# Exploring a minibinder for a Flavobacteriaceae META domain protein

The target is a META domain-containing protein from Flavobacteriaceae.

Target sequence: MKNMFLILSIFFLITGCSNEEETKQQENSIYGTWKLTSFVNRLTNNVLVDSDFSNSNRITIIFNRELNFTGSTVINDFSGSFSIDNRSKLLIFSEFSTTEANETEWGNLFYQSLNSNYNKQLGNWQNTYEIIQENTLKIFYSEQEYMTLEKL

Starting minibinder: HKKFKSLPPSPNNAFKQKQIDKLKSILDALAEIMLVLYNQMEELADLAEEAEKEGNEEAAEEAIEILEEVEDLYADVLAEYQKYQKKLLKVRAQ

Predicted structure:
């Protein structure tokens, strides 16, 4: 165990220059289409999935290279603008608009969870994020809560 | 298209947001209490281990007894957290 830890530390130092390329690779993997799969509270391990809700349907977000996002919840469409920085682990939404039809429970969870992280002083949503194996995105909308999305 | 809003403005939406803010405040306080209790459990576990190494079995058993009481309190606070967590999730979904 101690020898493995030491070897891992040395490896980290040797690959210092490649950290910048890895950071940009993680940022580049955000682009594309993502499907919402769950809401998670990491303090209690509570997990909500779409099958827990009647009348649910897939929710998708598309992040494009013009730094805009578009998508749809069960009933509504939405769009906005974003920025991403893997060094600070921030995915920031700076504009966010939706159509205004009555939404399902599953769709309301999406909007209301994200809205919990709205920063009134800065006028944006400052989310921390993780991307795992380029195909799983976690968006943290509070210290204990995140949503999970899978790349399509 | 308009800026992102939780549901269209209405008396129910203003009331809903107030409920969400209150519930999040309660959950944050409970999570803070849970952190304190968790740190106490770690300290008590360390004290029990140190007492065992010194051959002081009476002190080790006393530390373990207190540890179990703190664990019970942690479980009670967690149950309260889960209760308010369910309420918050229900309000968000409405």
């Amino acid at each position: 165990m101690k020898n493995m830890f030491l070897i891992l530390s040395i490896f980290f130092l040797i690959t210092g220059c490649s950290n910048e390329e890895e950071t940009k690779q993680q940022e580049n993997s955000i682009y594309g289409t993502w499907k919402l799969t769950s809401f998670v509270n990491r303090l209690t391990n509570n997990v909500l999935v779409d099958s827990d809700f009647s009348n649910s349907n897939r929710i998708t977000i598309i992040f494009n290279r013009e730094l805009n996002f578009t998508g749809s919840t069960v009933i509504n469409d939405f769009s906005g603008s974003f920025s991403i920085d893997n060094r600070s682990k921030l995915l920031i939404f700076s504009e966010f608009s939706t159509t205004e039809a009555n939404e399902t429970e599953w769709g309301n969870l999406f909007y209301q969870s994200l809205n919990s992280n709205y920063n009134k002083q800065l006028g944006n949503w400052q989310n921390t994020y993780e991307i795992i194996q380029e195909n799983t995105l976690k968006i943290f909308y509070s210290e204990q809560e995140y949503m999970t999305l899978e790349k399509l | 298209h308009k800026k992102f809003k939780s549901l269209p403005p209405s008396p129910n939406n203003a009331f809903k947001q107030k409920q969400i803010d209150k519930l999040k405040s309660i959950l944050d306080a409970l999570a803070e209490i849970m952190l304190v209790l968790y740190n106490q459990m770690e300290e008590l576990a360390d004290l029990a281990e140190e007492a065992e190494k010194e051959g002081n079995e009476e002190a080790a058993e006393e530390a373990i007894e207190i540890l179990e009481e703190v664990e019970d309190l942690y479980a009670d606070v967690l149950a309260e957290y889960q209760k308010y967590q369910k309420k918050l999730l229900k309000v968000r979904a409405q």

Every structure here is a prediction, and every effect on binding is computed from those structures rather than measured.

## Variant 1: Q85Y

What happens when tyrosine replaces Q85? This glutamine, on the binder's second helix, rests against the target's N41 and N46 and hydrogen-bonds to T44.

Result: The mutation is predicted to stabilize the complex, and Q85Y is carried forward. Y85 stays against N41 and N46 and trades the T44 hydrogen bond for one to the target's E145. Its longer reach and broader surface probably outweigh the loss of a hydrogen bond between binder R92 and target S116.

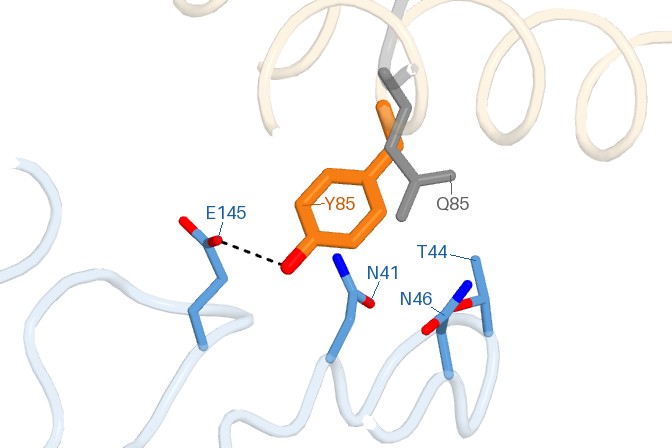
Q85Y beside target N41, T44, N46 and E145, with the old side chain gray, the new one orange and target residues blue. Here and below, any dashes link polar atoms that lie close in one sampled model; the text goes by what most predictions agree on, which may be fewer bonds.

## Variant 2: Y81Q/Q94E

How do glutamine at 81 and glutamate at 94 fare together? Binder Y81, on the second helix, hydrogen-bonds to target N41 and leans on L43 and T44. The terminal Q94 bonds to target N108 through its backbone.

Result: The pair is strongly disfavored by the calculation and is dropped. No reliable binding arrangement emerges. Losing the tyrosine ring is a plausible cause, but the added negative charge could also contribute.

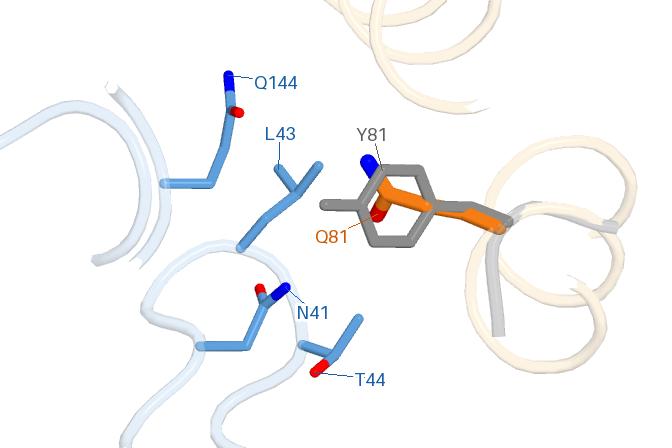
Y81Q overlaid on the earlier design's pose, near target N41, L43, T44 and Q144.

## Variant 3: Y74F

What does removing a hydroxyl do? Binder Y74, on the second helix, lies against I7 in the target's hydrophobic N-terminal stretch.

Result: Predicted binding is essentially unchanged, so Y74 stays. F74 makes no consistent target contact, suggesting that the touch on I7 matters little. Elsewhere, binder K2 gains a salt bridge to target D77.

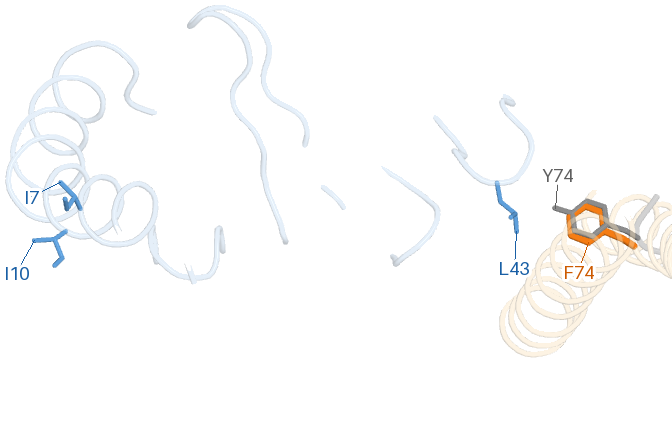
Y74F with target I7, I10 and L43.

## Variant 4: Y85T

How does threonine compare with tyrosine at 85? Binder Y85 contacts the target's N41, N46 and E145, hydrogen-bonding to the last.

Result: This variant underperforms badly in silico, and Y85 is retained. The binder finds no dependable placement. Threonine is shorter than both glutamine and tyrosine and probably cannot reach their partners; its branched side chain also suits helices poorly.

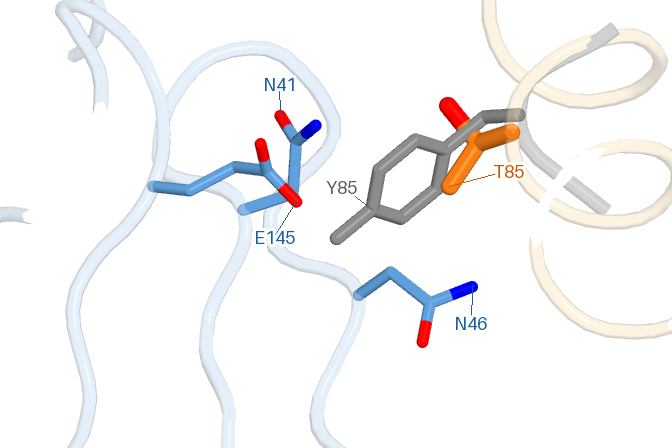
Y85T overlaid on the earlier design's pose, near target N41, N46 and E145.

## Variant 5: L67G/Y74M

What follows from placing glycine and methionine in the second helix? Binder L67 has no persistent target partner, while Y74 touches target I7.

Result: The calculation shows no real preference, and neither mutation is kept. M74 meets the target's I7 and F11, and G67 grazes M4. Binder E71 also reaches I7, and the K2 salt bridge to target D77 appears. Contacts with the target's N-terminal stretch again seem to count for little.

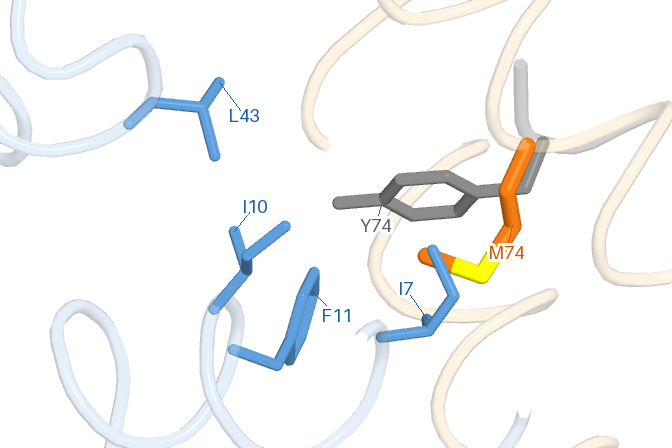
Y74M with target I7, I10, F11 and L43.

## Variant 6: R92Q

What if position 92 becomes neutral? Near the end of the second helix, binder R92 lies along target Q112 and S113 and forms a salt bridge with E145.

Result: R92Q is predicted to diminish binding and is set aside. Glutamine keeps only the Q112 contact. It likely lacks the length and positive charge needed to connect the target's helix with E145 on a nearby strand.

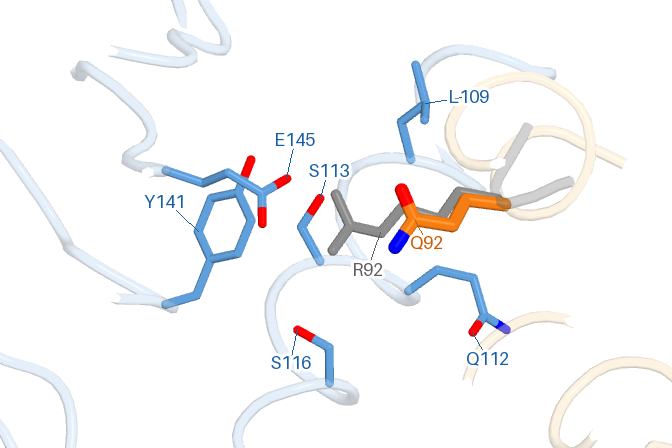
R92Q among target L109, Q112, S113, S116, Y141 and E145.

## Variant 7: Y81H

How does a different ring behave at 81? Binder Y81 covers the target's L43 and T44 and hydrogen-bonds to N41.

Result: Histidine is predicted to destabilize the complex severely, so tyrosine remains. H81 still touches L43 and T44, but bonds to target Q144 instead of N41, while binder L78 settles against T44. Together with Y81Q/Q94E, this suggests that the site needs tyrosine's large ring and far-reaching hydroxyl, and that simply having a hydrogen bond is not enough.

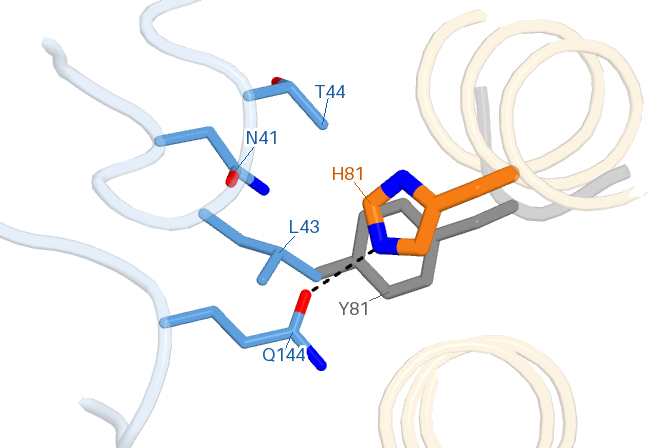
Y81H beside target N41, L43, T44 and Q144.

## Variant 8: R92Y

What does an aromatic side chain do at 92? Binder R92 pairs with target E145 and runs alongside Q112 and S113.

Result: The variant underperforms in silico and is not adopted. Y92 rests on target L109 and Q112, with no link to E145. Binder K16 loses Q112, although K2 gains its bridge to D77. Both replacements for R92 forfeit the E145 salt bridge, which points to charge mattering more than bulk here.

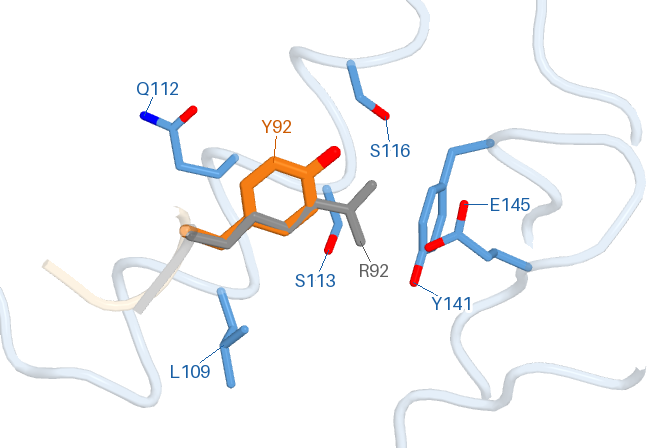
R92Y among target L109, Q112, S113, S116, Y141 and E145.

## Variant 9: A31E/Q82N

What comes of one mutation in each helix? Binder A31, on the first, brushes target L43 and Q144; Q82, on the second, contacts T44.

Result: The two leave predicted binding about level and are not retained. E31 hydrogen-bonds to target Q144, while N82 keeps T44 and bonds to N46. However, E31 also sits near the target's negatively charged E143, and repulsion may cancel the gains.

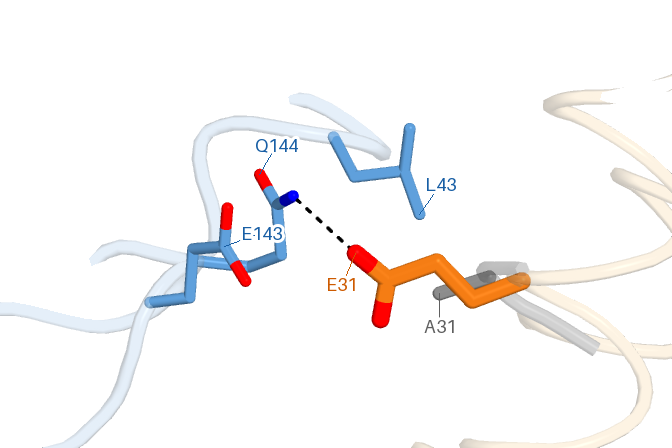
A31E with target L43, E143 and Q144.

## Variant 10: P8H/Y85E

How do histidine at 8 and glutamate at 85 perform? P8, in the binder's N-terminal loop, touches target Y118. Binder Y85 lies against N41 and N46 and hydrogen-bonds to E145.

Result: The combination is predicted to boost binding and becomes the best design so far. H8 contacts both Y118 and W125 on the target. E85 gives up E145 but hydrogen-bonds to N41, T44 and N46, whose amide and hydroxyl groups suit a carboxylate. Binder L7 also gains target Y111 and N115, and K2 bridges to D77. Either mutation could drive the improvement, since neither is tested alone.

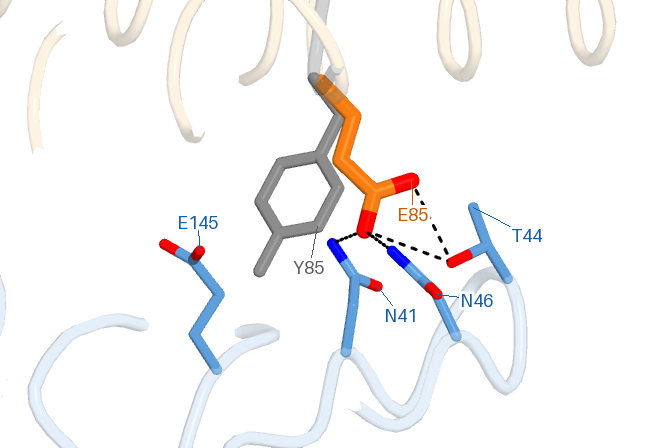
Y85E beside target N41, T44, N46 and E145.

## Variant 11: P9H

What about histidine at the next loop position? Binder P9 makes no lasting contact with the target.

Result: The effect in silico is negligible, and P9 stays. H9 finds no regular partner either, which probably explains the indifference.

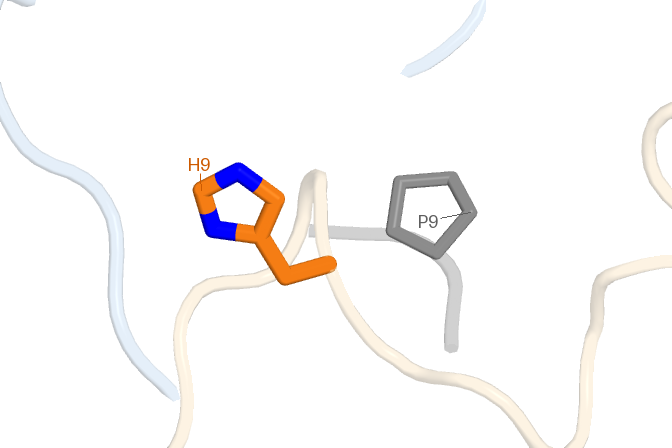
P9H with the old binder overlaid on the new pose and no target residue near enough to draw.

## Variant 12: K5Y

What changes when a loop lysine becomes tyrosine? Binder K5 shares a backbone-to-backbone hydrogen bond with target T98 and rests on E100.

Result: The complex is predicted to be about as stable as before, so K5 is kept. Y5 preserves both interactions, as might be expected when the hydrogen bond needs no side chain. Nearby, binder H8 gains a hydrogen bond to target N115, while L7 loses T98.

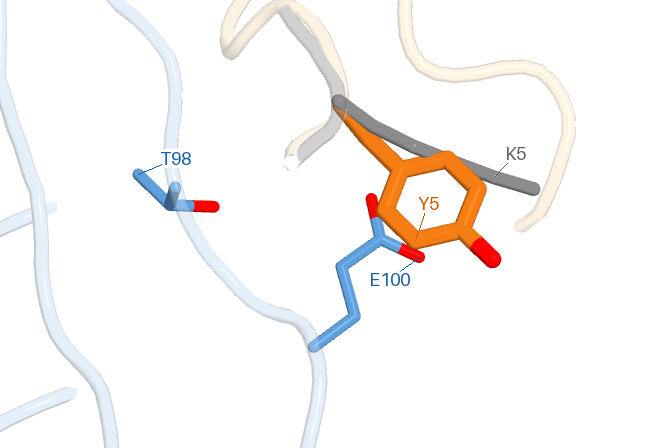
K5Y with target T98 and E100.

## Variant 13: L88P

What does proline do at 88? Binder L88 sits in the second helix and only skims target E145.

Result: The calculation heavily disfavors L88P, and it is discarded. The binder shifts, bringing P88 against target L48, D52 and F53. New contacts form, including a salt bridge from binder D21 to target K120, but E85 loses its bond to N41, Q82 leaves T44 and K2 leaves D77. Proline cannot donate a helical backbone hydrogen bond, so it probably distorts the segment carrying Y81, E85 and R92.

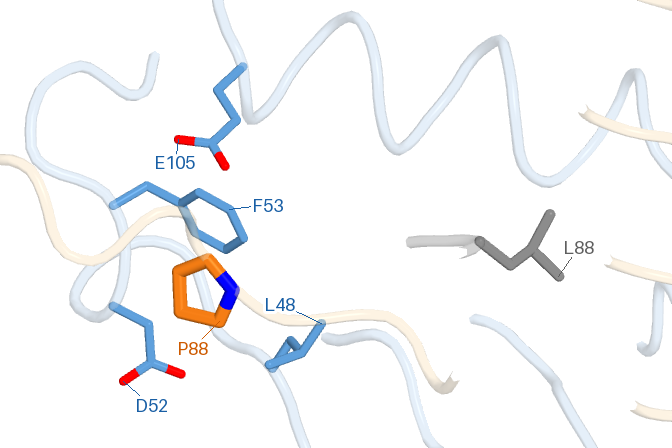
L88P near target L48, D52, F53 and E105, with the old binder overlaid on the new pose.

## Variant 14: L35Q/Q94A

How does the binder respond to glutamine at 35 and alanine at 94? L35, on its first helix, has no regular target contact, and Q94 uses its backbone to bond to target N108.

Result: This variant roughly ties with the best design so far, which stands. Q35 makes no consistent contact, and A94 keeps the N108 bond. The glutamine side chain at 94 therefore looks dispensable.

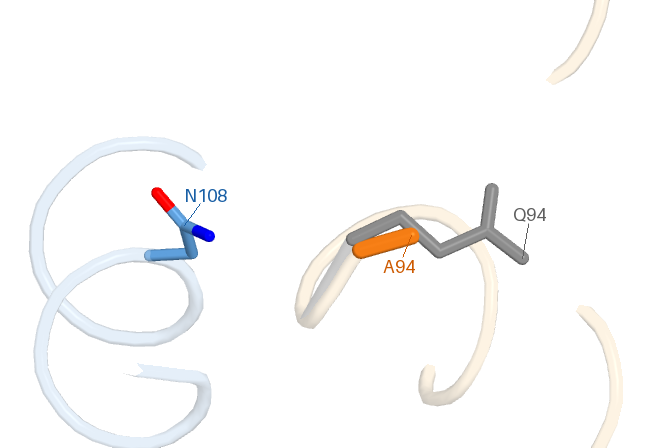
Q94A beside target N108.

## Variant 15: F4W/L35Q

What happens with a larger ring at 4, alongside glutamine at 35? F4, in the binder's N-terminal loop, nestles against target D77, F78, S97, T98 and T99. Binder L35 has no stable partner on the target.

Result: Predicted binding hardly moves, and neither mutation is taken up. W4 covers the same residues, Q35 remains unengaged, and binder K24 picks up contact with target S116. Phenylalanine appears large enough for this patch already.

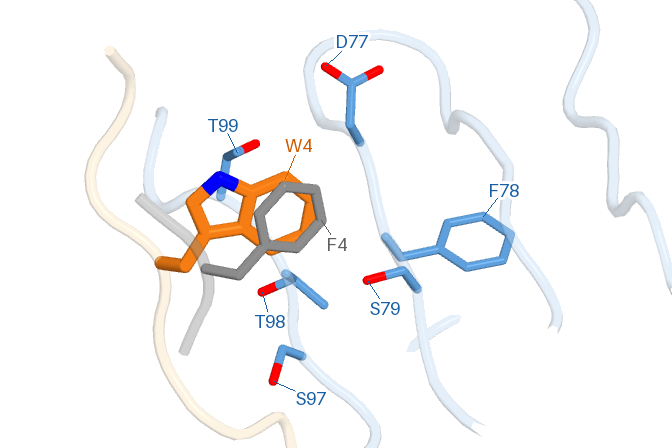
F4W against target D77, F78, S79, S97, T98 and T99.

## Variant 16: L7V

How does a shorter hydrophobic residue fare at 7? Binder L7 pairs its backbone with that of target F96 and contacts F96, T98, Y111, N115 and W125.

Result: The calculation rates the two designs about equally, so leucine stays. V7 loses W125 but holds the F96 backbone bond, adds S97 and forms a backbone hydrogen bond to N115. Binder K24 again touches target S116. The preserved backbone pairing and hydrophobic character likely make the swap tolerable.

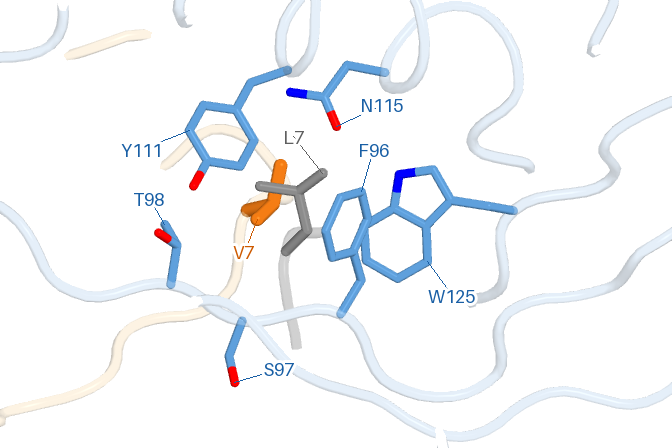
L7V among target F96, S97, T98, Y111, N115 and W125.

## Variant 17: F4W/K5Y

What do these two loop mutations do together? Binder F4 occupies the target patch formed by D77, F78 and S97 through T99, while K5 bonds to the T98 backbone and touches E100.

Result: No clear change in binding is predicted, and the pair is left behind. Both new residues keep their predecessors' contacts. Binder L7 loses target T98 and K2 loses its D77 salt bridge, suggesting that neither contact is essential.

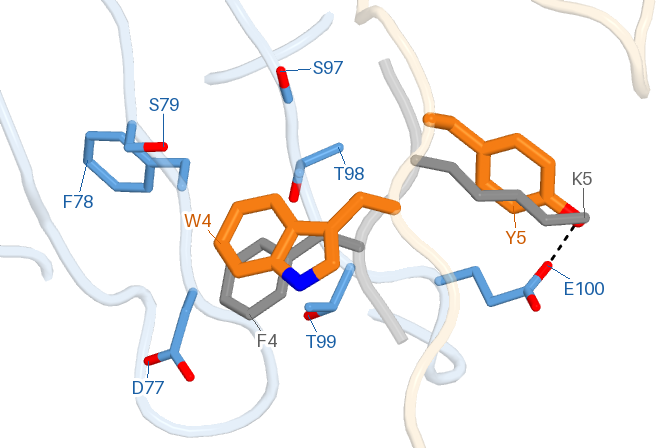
F4W/K5Y near target D77, F78 and S97 through E100, with the old binder overlaid on the new pose.

## Variant 18: L78Q/L88P

What is the effect of replacing these leucines in the second helix? Binder L78 lightly touches target T44, and L88 just reaches E145.

Result: The pair is predicted to destabilize the complex sharply and is rejected. No trustworthy docked structure results. L88P is very damaging alone, so it is the likely cause; the role of L78Q remains unresolved.

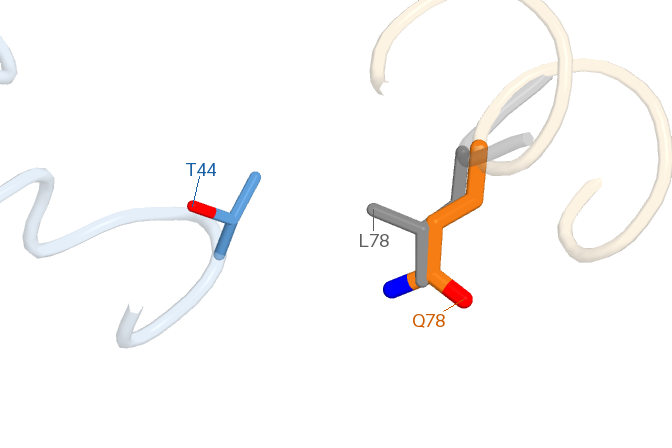
L78Q overlaid on the earlier design's pose, near target T44.

## The final design

The best design overall is variant 10, which differs from the start by P8H/Q85E. It outperforms the starting binder in silico, and its interface is predicted with confidence.

Final sequence: HKKFKSLHPSPNNAFKQKQIDKLKSILDALAEIMLVLYNQMEELADLAEEAEKEGNEEAAEEAIEILEEVEDLYADVLAEYQKYEKKLLKVRAQ

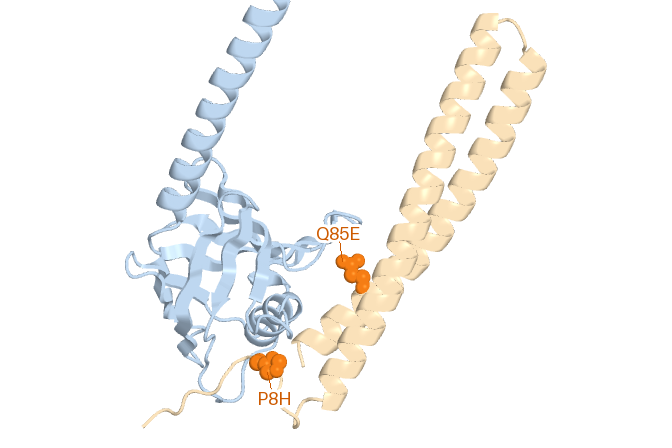
The final complex, with the target pale blue, the binder pale orange and the side chains that differ from the start as orange spheres.

## What this target wants from a binder

The predictions favor an intact second helix with tyrosine at 81, covering target L43 and T44 while bonding to N41. Position 85 needs a side chain with reach and hydrogen-bonding ability: tyrosine improves on glutamine, and glutamate, accompanied by H8, does better still. At 92, they favor arginine's long, positive side chain facing target E145. Binder L89 adds hydrophobic contact with target L48, and the backbone at 93 and 94 engages N108.

The binder's N-terminal loop provides another foothold, pairing its backbone with target F96 and T98. It accepts either aromatic tried at 4 and either leucine or valine at 7, while H8 lies against target Y118 and W125. The substitutions tried at binder positions 5, 9, 35, 67 and 74 make little computed difference.

The calculations argue against proline at 88, threonine at 85, smaller polar residues at 81 and neutral residues at 92. Extra contacts alone do not ensure better predicted binding, especially when they displace those to target N41 or bring a negative charge near E143.